# Mutating a minibinder against a PilZ domain-containing protein

The target is a PilZ domain-containing protein from Pseudomonadota.

Target sequence: MQTCLSAIDARHANRHDVEYQVIAQHRRLGEFPLSIGNISASCFLGTHVRSLRRGDRVSMRLPVVGWIEAHLVWASDERAGFQFERLIRIDDFTDLLAALENK

Starting binder sequence: SSPIEEFMADLLAIVKEHAEENGASKETREEYFDALEDLYMALQEFELTEDDVLDILRQMADEFGIDFDEFEAAYEKYLAAQ

Co-folded model of the target and the binder:
């Protein structure tokens, strides 16, 4: 449980709609494109990659954040949810959102 | 207990009964529980559509050899409680 939330913390916990594509890396699948549709400091919504299974870990580079890993939590026919292996720092997440909005 | 927690309890009961009836190994039972925990996290952290949840439940049913109709019934009960 979060110990304390501020207005800034709540904003970074909320999901933000984005349109961003990364090149994801997976030890079995190699490199593949992965579209991100929304993102928070802890999770992101992407497109379904049929070859991935729950718990599969992918790595990617994000603006500002650099290398980060996430694992697949759920997938439907069209969409998939991923959880980051680490929480993105508040300052980095703010800058990440700015970078994604200006592209 | 919240509607989400009641839904998860219903799914857990289905999975435990299936595991008992089929003599599921410890490792297989852990896979069932991990899948339920992922669904719980998904329900809390993502804005899932009904189609998303049904797809997840079908995948679980197929993977574990459980009758999808049991999962669907639990889900319809949950939807009615919303």
């Amino acid at each position: 449980m979060q110990t304390c939330l501020s207005a800034i913390d709540a904003r970074h916990a909320n999901r933000h709609d984005v349109e961003y594509q990364v090149i994801a890396q997976h030890r079995r699948l190699g490199e593949f494109p992965l579209s991100i549709g929304n993102i928070s400091a802890s999770c992101f919504l992407g497109t379904h990659v049929r070859s991935l299974r729950r718990g599969d870990r992918v790595s990617m580079r994000l603006p500002v954040v650099g290398w980060i890993e996430a694992h697949l939590v759920w997938a439907s026919d069209e969409r998939a949810g991923f959880q980051f292996e680490r929480l993105i720092r508040i300052d980095d997440f703010t800058d990440l959102l700015a970078a994604l909005e200006n592209k | 207990s919240s509607p989400i927690e009641e839904f998860m309890a219903d799914l857990l009961a289905i999975v435990k009964e299936h595991a008992e009836e089929n003599g599921a190994s410890k490792e297989t039972r852990e896979e069932y529980f991990d899948a339920l925990e992922d669904l719980y996290m998904a329900l809390q952290e993502f804005e899932l559509t009904e189609d998303d949840v049904l797809d997840i439940l079908r995948q679980m049913a197929d993977e574990f050899g459980i009758d999808f109709d049991e999962f669907e019934a639990a889900y319809e009960k949950y939807l009615a409680a919303q």

All structures and binding effects here are model predictions, and experiments might show something different.

## 1. E47L and L48E

Mutating the binder's loop with E47L and L48E is predicted to be strongly deleterious. In the starting design, E47 hydrogen-bonds through its backbone to target R79, and L48 rests against target W74. The mutant cannot be placed reliably, perhaps because a carboxylate is a poor substitute for leucine beside an indole ring.

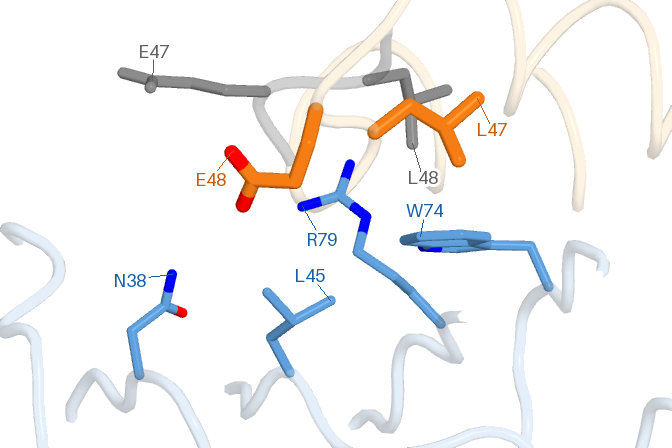
E47L and L48E overlaid on the earlier pose near target W74 and R79, with old side chains gray, new ones orange and target residues blue. These views use one predicted model apiece and draw its polar contacts as dashes; some don't hold up in repeat predictions, and the text doesn't count them.

## 2. E45S and F46V

The pair E45S and F46V is also predicted to be strongly deleterious. The backbone of binder E45 hydrogen-bonds to target R15, while F46 nestles among target R15, C43, W74 and G81. No dependable pose emerges. Valine is probably too short to fill the ring's place, though E45S may contribute too.

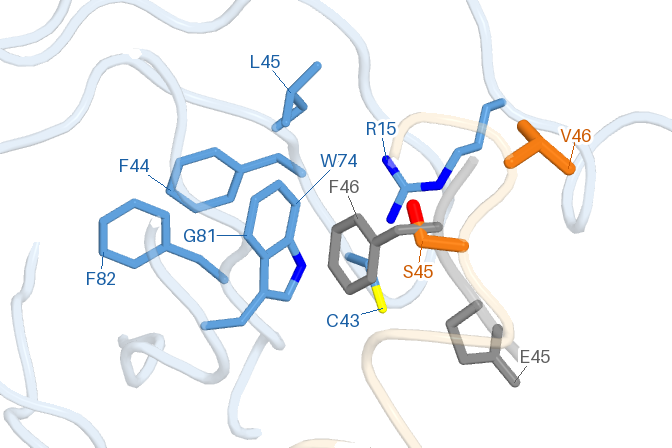
E45S and F46V overlaid on the earlier pose near target R15, C43 and W74.

## 3. D38S and E47I

Together, D38S and E47I are predicted to be neutral. Serine still touches target R54 but gives up the aspartate's salt bridge to it and its contact with target V73. Isoleucine exchanges the backbone hydrogen bond to target R79 for contact with target H12. Either the lost interactions matter little or the new one compensates. The starting design remains the best so far.

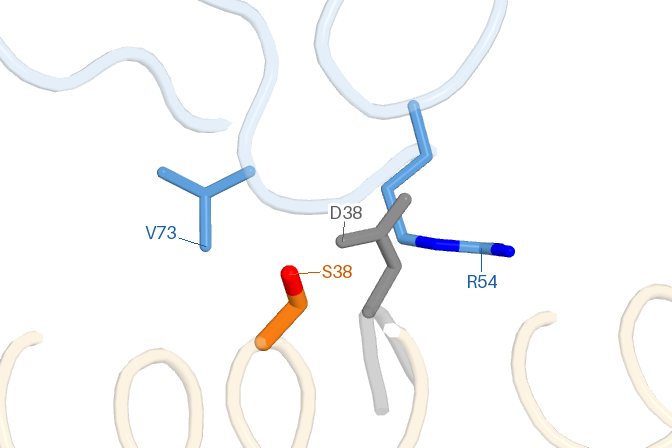
D38S beside target R54 and V73.

## 4. D52Y and D55Y

A strongly deleterious effect is predicted for D52Y with D55Y. Both aspartates lie on the binder's third helix. D52 touches target W74, hydrogen-bonds to S76 and pairs with R79, while D55 meets target S76 and the backbone of D77. The mutant has no convincing pose, suggesting that bulky rings suit this polar patch poorly.

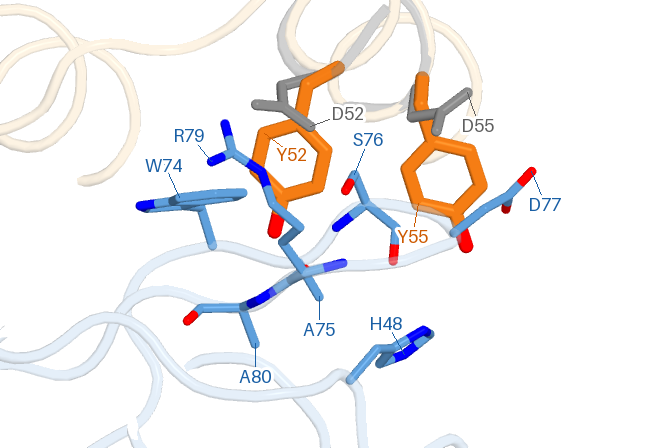
D52Y and D55Y overlaid on the earlier pose near target S76, D77 and R79.

## 5. F46H and T49W

The loop mutations F46H and T49W are predicted to be strongly deleterious. Histidine puts a smaller, more polar ring where phenylalanine lay against target C43 and W74. Tryptophan adds considerable bulk where threonine only grazed target R79. Either could explain why the binder no longer docks with any certainty.

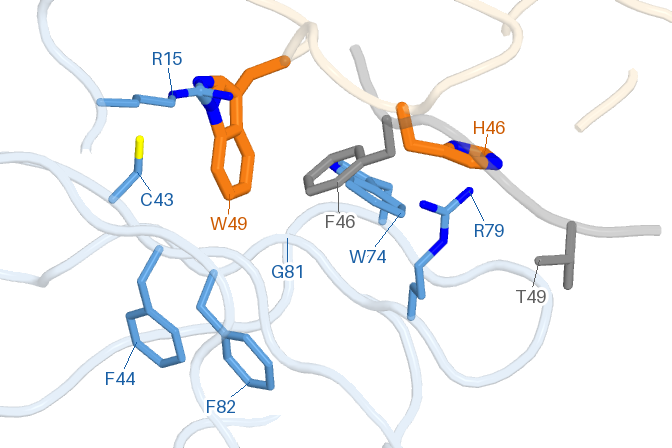
F46H and T49W near target C43, W74 and R79.

## 6. F46D and D55Q

Combining F46D with D55Q is predicted to be strongly deleterious, and the pose becomes uncertain. Glutamine removes the binder's negative charge beside target D77, which might seem helpful. Aspartate, however, brings a charge into the largely nonpolar site of binder F46, and the cost of shedding its water is the likelier problem.

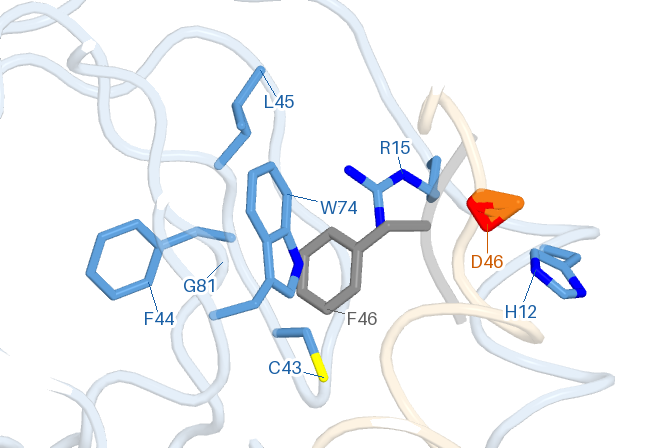
F46D among target R15, C43, W74 and G81.

## 7. D38E and L48F

D38E and L48F, both fairly conservative, are predicted to be strongly deleterious. Glutamate keeps the charge that paired with target R54, and phenylalanine keeps a hydrophobic group for target W74, but both are larger than the residues they replace. Crowding is plausible, although there is no trustworthy pose in which to check it.

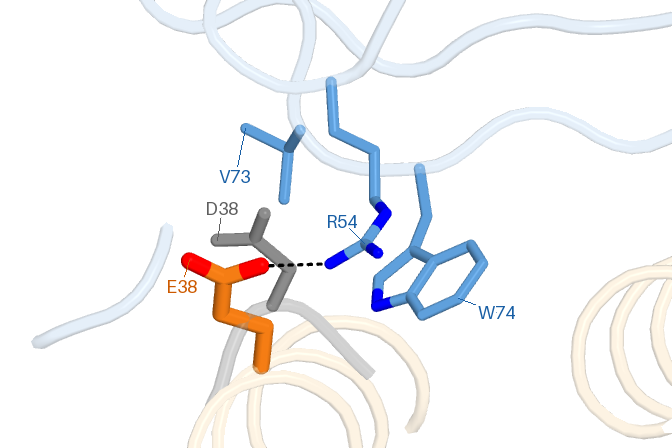
D38E near target R54, V73 and W74.

## 8. A35G and D55E

The mutant carrying A35G and D55E is predicted to be deleterious. Binder position 35 only brushes target R54 either way. E55 keeps the aspartate's contacts and adds a hydrogen bond to target S76, but still sits near the like-charged D77, and binder D52 loses touch with target W74. That loss may be responsible, or glycine may destabilize the second helix.

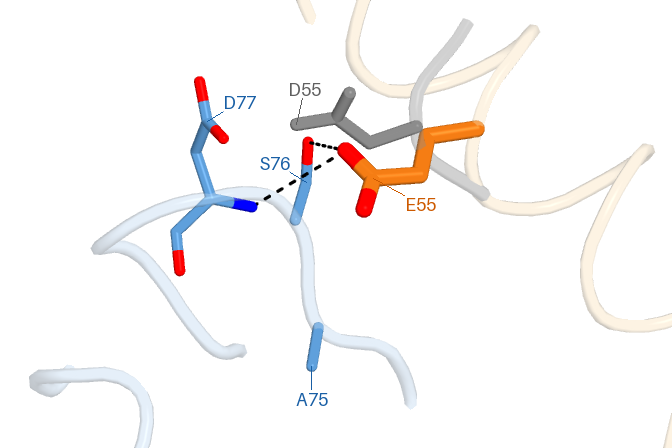
D55E beside target A75, S76 and D77.

## 9. D38Q and E45S

For D38Q with E45S, the prediction is strongly deleterious. Q38 touches target R54 without the salt bridge or the V73 contact. S45 loses the backbone hydrogen bond to target R15 and merely skims target C4 and L5, while binder E47 now pairs with R15. Since similar losses at position 38 were tolerated in mutant 3, suspicion falls on E45S.

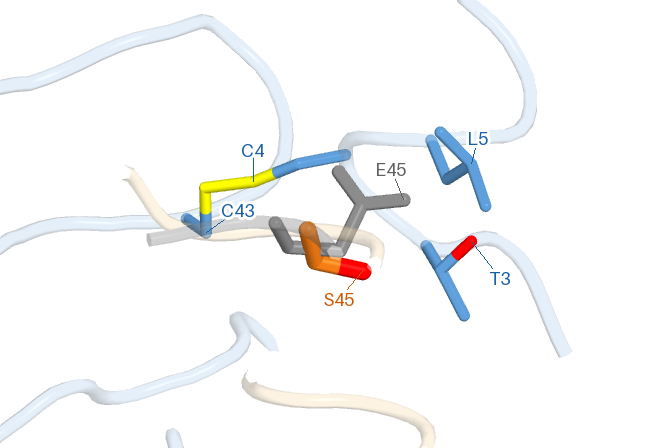
E45S near target C4, L5 and C43.

## 10. F46P and Q59R

Introducing F46P and Q59R is predicted to be strongly deleterious, leaving no credible pose. Proline removes the aromatic ring from beside target W74 and constrains the binder's loop. Arginine replaces a third-helix glutamine that hydrogen-bonded to the backbone of target A75. Their effects cannot be separated.

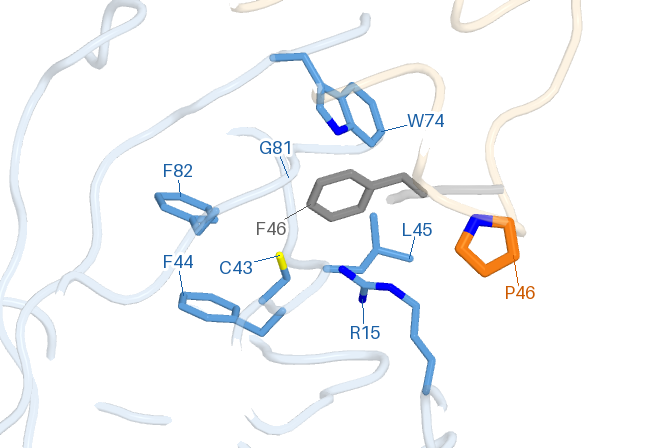
F46P overlaid on the earlier pose near target R15, C43 and W74.

## 11. A42G and L48A

Trimming the binder with A42G and L48A is predicted to be strongly deleterious. Both original side chains lean on target W74, one from the second helix and one from the loop. The mutant finds no reliable placement, consistent with that tryptophan needing close nonpolar cover.

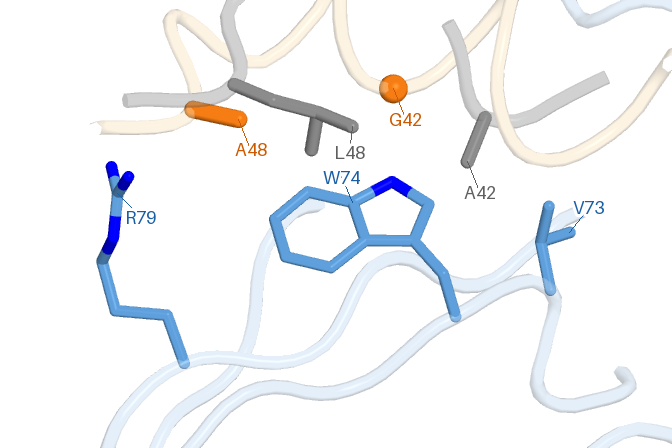
A42G and L48A near target V73, W74 and R79.

## 12. F46A and E47G

F46A with E47G is predicted to be strongly deleterious, again with an unresolved pose. Alanine would leave most of the space between target R15, C43 and W74 empty. Glycine may also loosen the binder's loop where its backbone bonded to target R79.

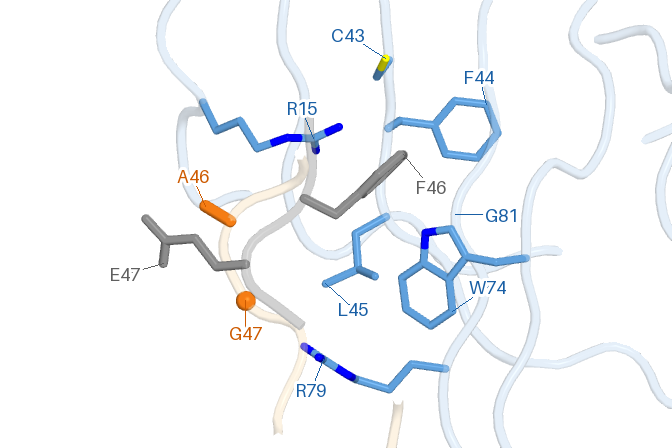
F46A and E47G overlaid on the earlier pose near target C43, W74 and R79.

## 13. F46W and D52Y

The aromatic substitutions F46W and D52Y are predicted to be strongly deleterious. Tryptophan may be too large for the phenylalanine's site, and tyrosine cannot make the aspartate's salt bridge to target R79. No firm pose results. D52Y was also present in mutant 4, so tryptophan cannot be blamed alone.

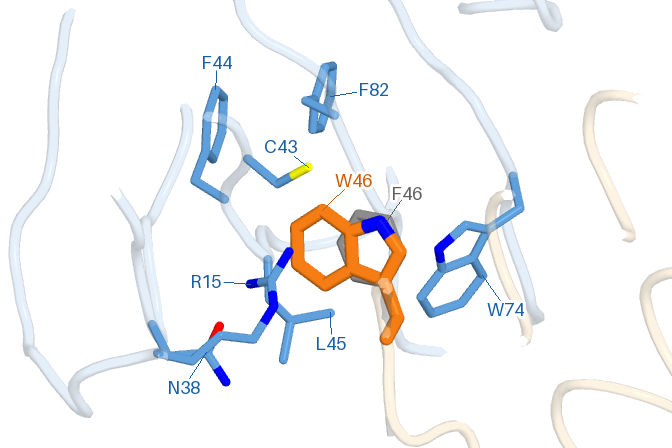
F46W overlaid on the earlier pose near target R15, C43 and W74.

## 14. D51K and D52T

D51K and D52T, on the third helix, are predicted to be beneficial. Binder D51 had no lasting target contact, whereas lysine forms a salt bridge with target D77, plausibly turning repulsion into attraction. T52 stays against target W74 and S76 but loses the hydrogen bond and the R79 salt bridge.

Elsewhere, binder D38, E45 and D55 gain hydrogen bonds to target H71, S42 and S76, respectively. Binder M41 leaves target V73, and the bonds from binder E47 to target R79 and binder D55 to target D77 disappear. This becomes the best design so far, and both mutations carry forward.

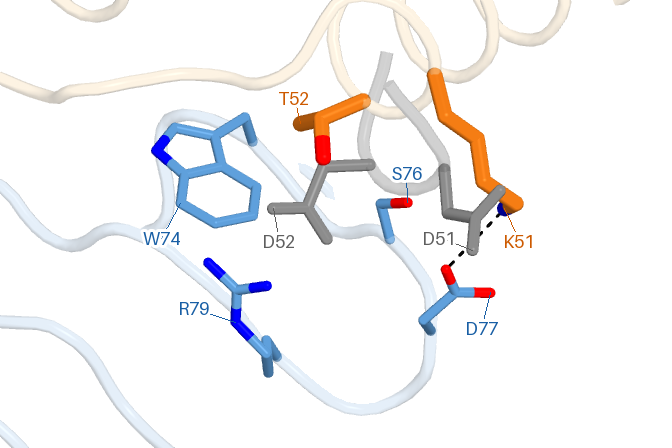
D51K and D52T near target W74, S76, D77 and R79.

## 15. M41F and T52E

Adding M41F and T52E is predicted to be beneficial. On the second helix, methionine touched only target Q83, while the broad phenylalanine ring also covers S42, C43 and V73. E52 keeps the contacts with target W74 and S76 and restores the salt bridge to R79.

Binder A35 and F46 gain contact with target R54 and L45, respectively, while binder E45 loses its bond to target S42 and binder E63 its salt bridge to R54. Fuller packing and charge pairing may both help. Both mutations are kept in the new best design so far.

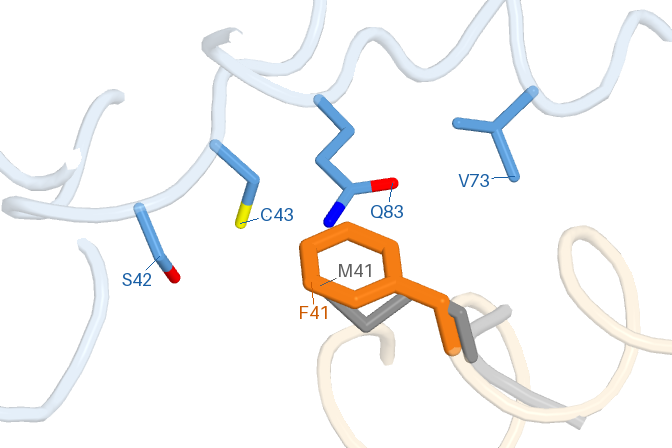
M41F against target S42, C43, V73 and Q83.

## 16. F41M and Q59E

Reverting with F41M while adding Q59E is predicted to be strongly deleterious. Methionine retains target C43, V73 and Q83 and trades S42 for C4, while binder D38 loses its packing against target R54. E59 no longer bonds to the backbone of target A75, probably because a carboxylate cannot donate a hydrogen bond. Earlier designs accommodated methionine, which points toward Q59E without isolating it.

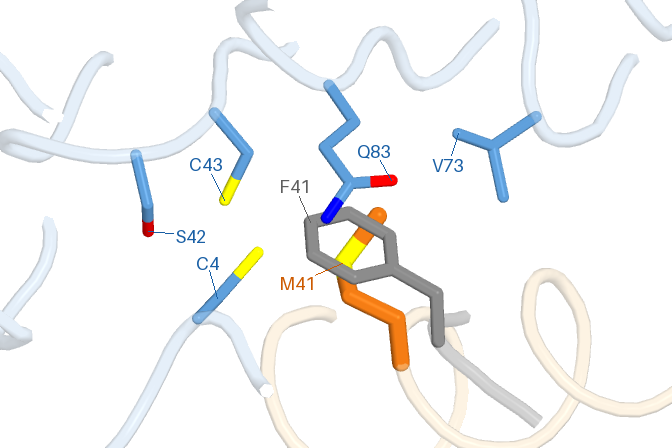
F41M near target C4, S42, C43, V73 and Q83.

## 17. Q44N and F46M

With Q44N and F46M, the predicted effect is deleterious. Binder position 44 makes no persistent contact in either form. M46 keeps target C43, L45, W74 and G81 and reaches F82, but loses R15 and F44. Binder F41 and A42 also slip off target V73 and W74, respectively. A flexible hydrophobic chain seems to replace the flat ring only in part.

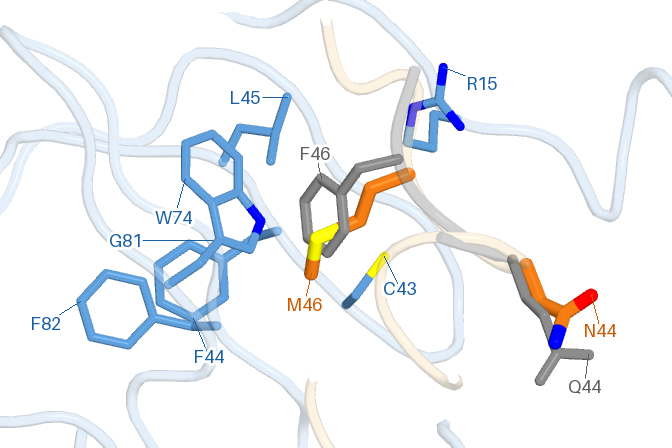
Q44N and F46M near target R15, C43, L45, W74 and F82.

## 18. F46H and E47D

Pairing F46H with E47D is predicted to be strongly deleterious. Histidine holds target C43, W74 and G81 but loses R15, F44 and L45, and binder F41 leaves target S42. D47 forms a salt bridge with target R15, which the glutamate hardly reached, and binder E45 bonds to target S42. These polar gains apparently cannot make up for the thinner packing.

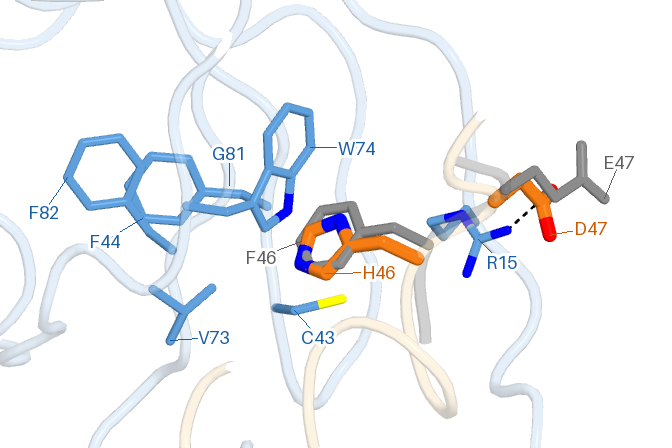
F46H and E47D near target R15, C43 and W74.

## 19. E45L and D55E

E45L together with D55E is predicted to be strongly deleterious. The leucine loses the backbone hydrogen bond to target R15 and only grazes its surroundings, while E55 loses the hydrogen bond to target S76. Binder F41 gains target L5 but leaves S42, and binder A35 and F46 lose target R54 and R15, respectively. A backbone bond needs no particular side chain, so its loss suggests a local shift.

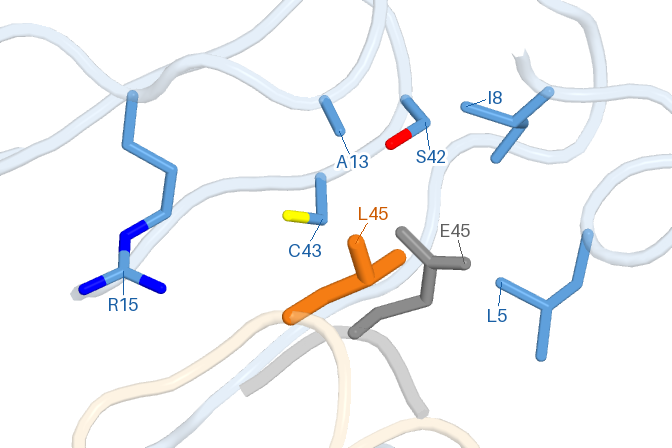
E45L near target I8, R15, S42 and C43.

## What this target wants

The best design overall is mutant 15, which carries M41F, D51K and D52E relative to the start. Its modelled interface is confident, and it is predicted to bind much better than the starting design.

Final binder sequence: SSPIEEFMADLLAIVKEHAEENGASKETREEYFDALEDLYFALQEFELTEKEVLDILRQMADEFGIDFDEFEAAYEKYLAAQ

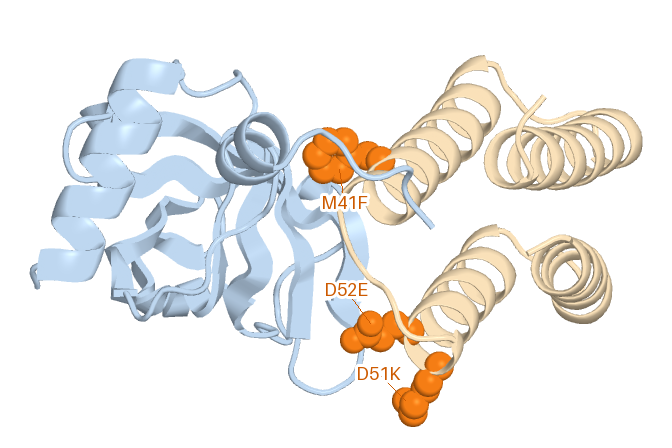
The final complex, with the target pale blue, the binder pale orange and side chains that differ from the start as orange spheres.

The predictions favor a snug nonpolar center on the target's strands. Binder A42, F46, L48 and I56 surround target W74, and F41 spreads across target C43, V73 and Q83. Phenylalanine is preferred at binder position 46, where every replacement comes in a poorer mutant, with methionine the least damaging.

Around that center, they favor matched charges and hydrogen bonds: binder K51 with target D77, E52 with R79, D55 with S76, Q59 with the backbone of A75, and the backbone of E45 with R15. Binder D38 pairs with target R54, although serine there is tolerated alongside E47I.

Since mutations always come in pairs, individual preferences remain inferences. Even so, the predictions argue against shrinking or charging the residues at binder positions 42, 46 and 48, placing tyrosines at 52 and 55, lengthening D55, or replacing E45 or Q59.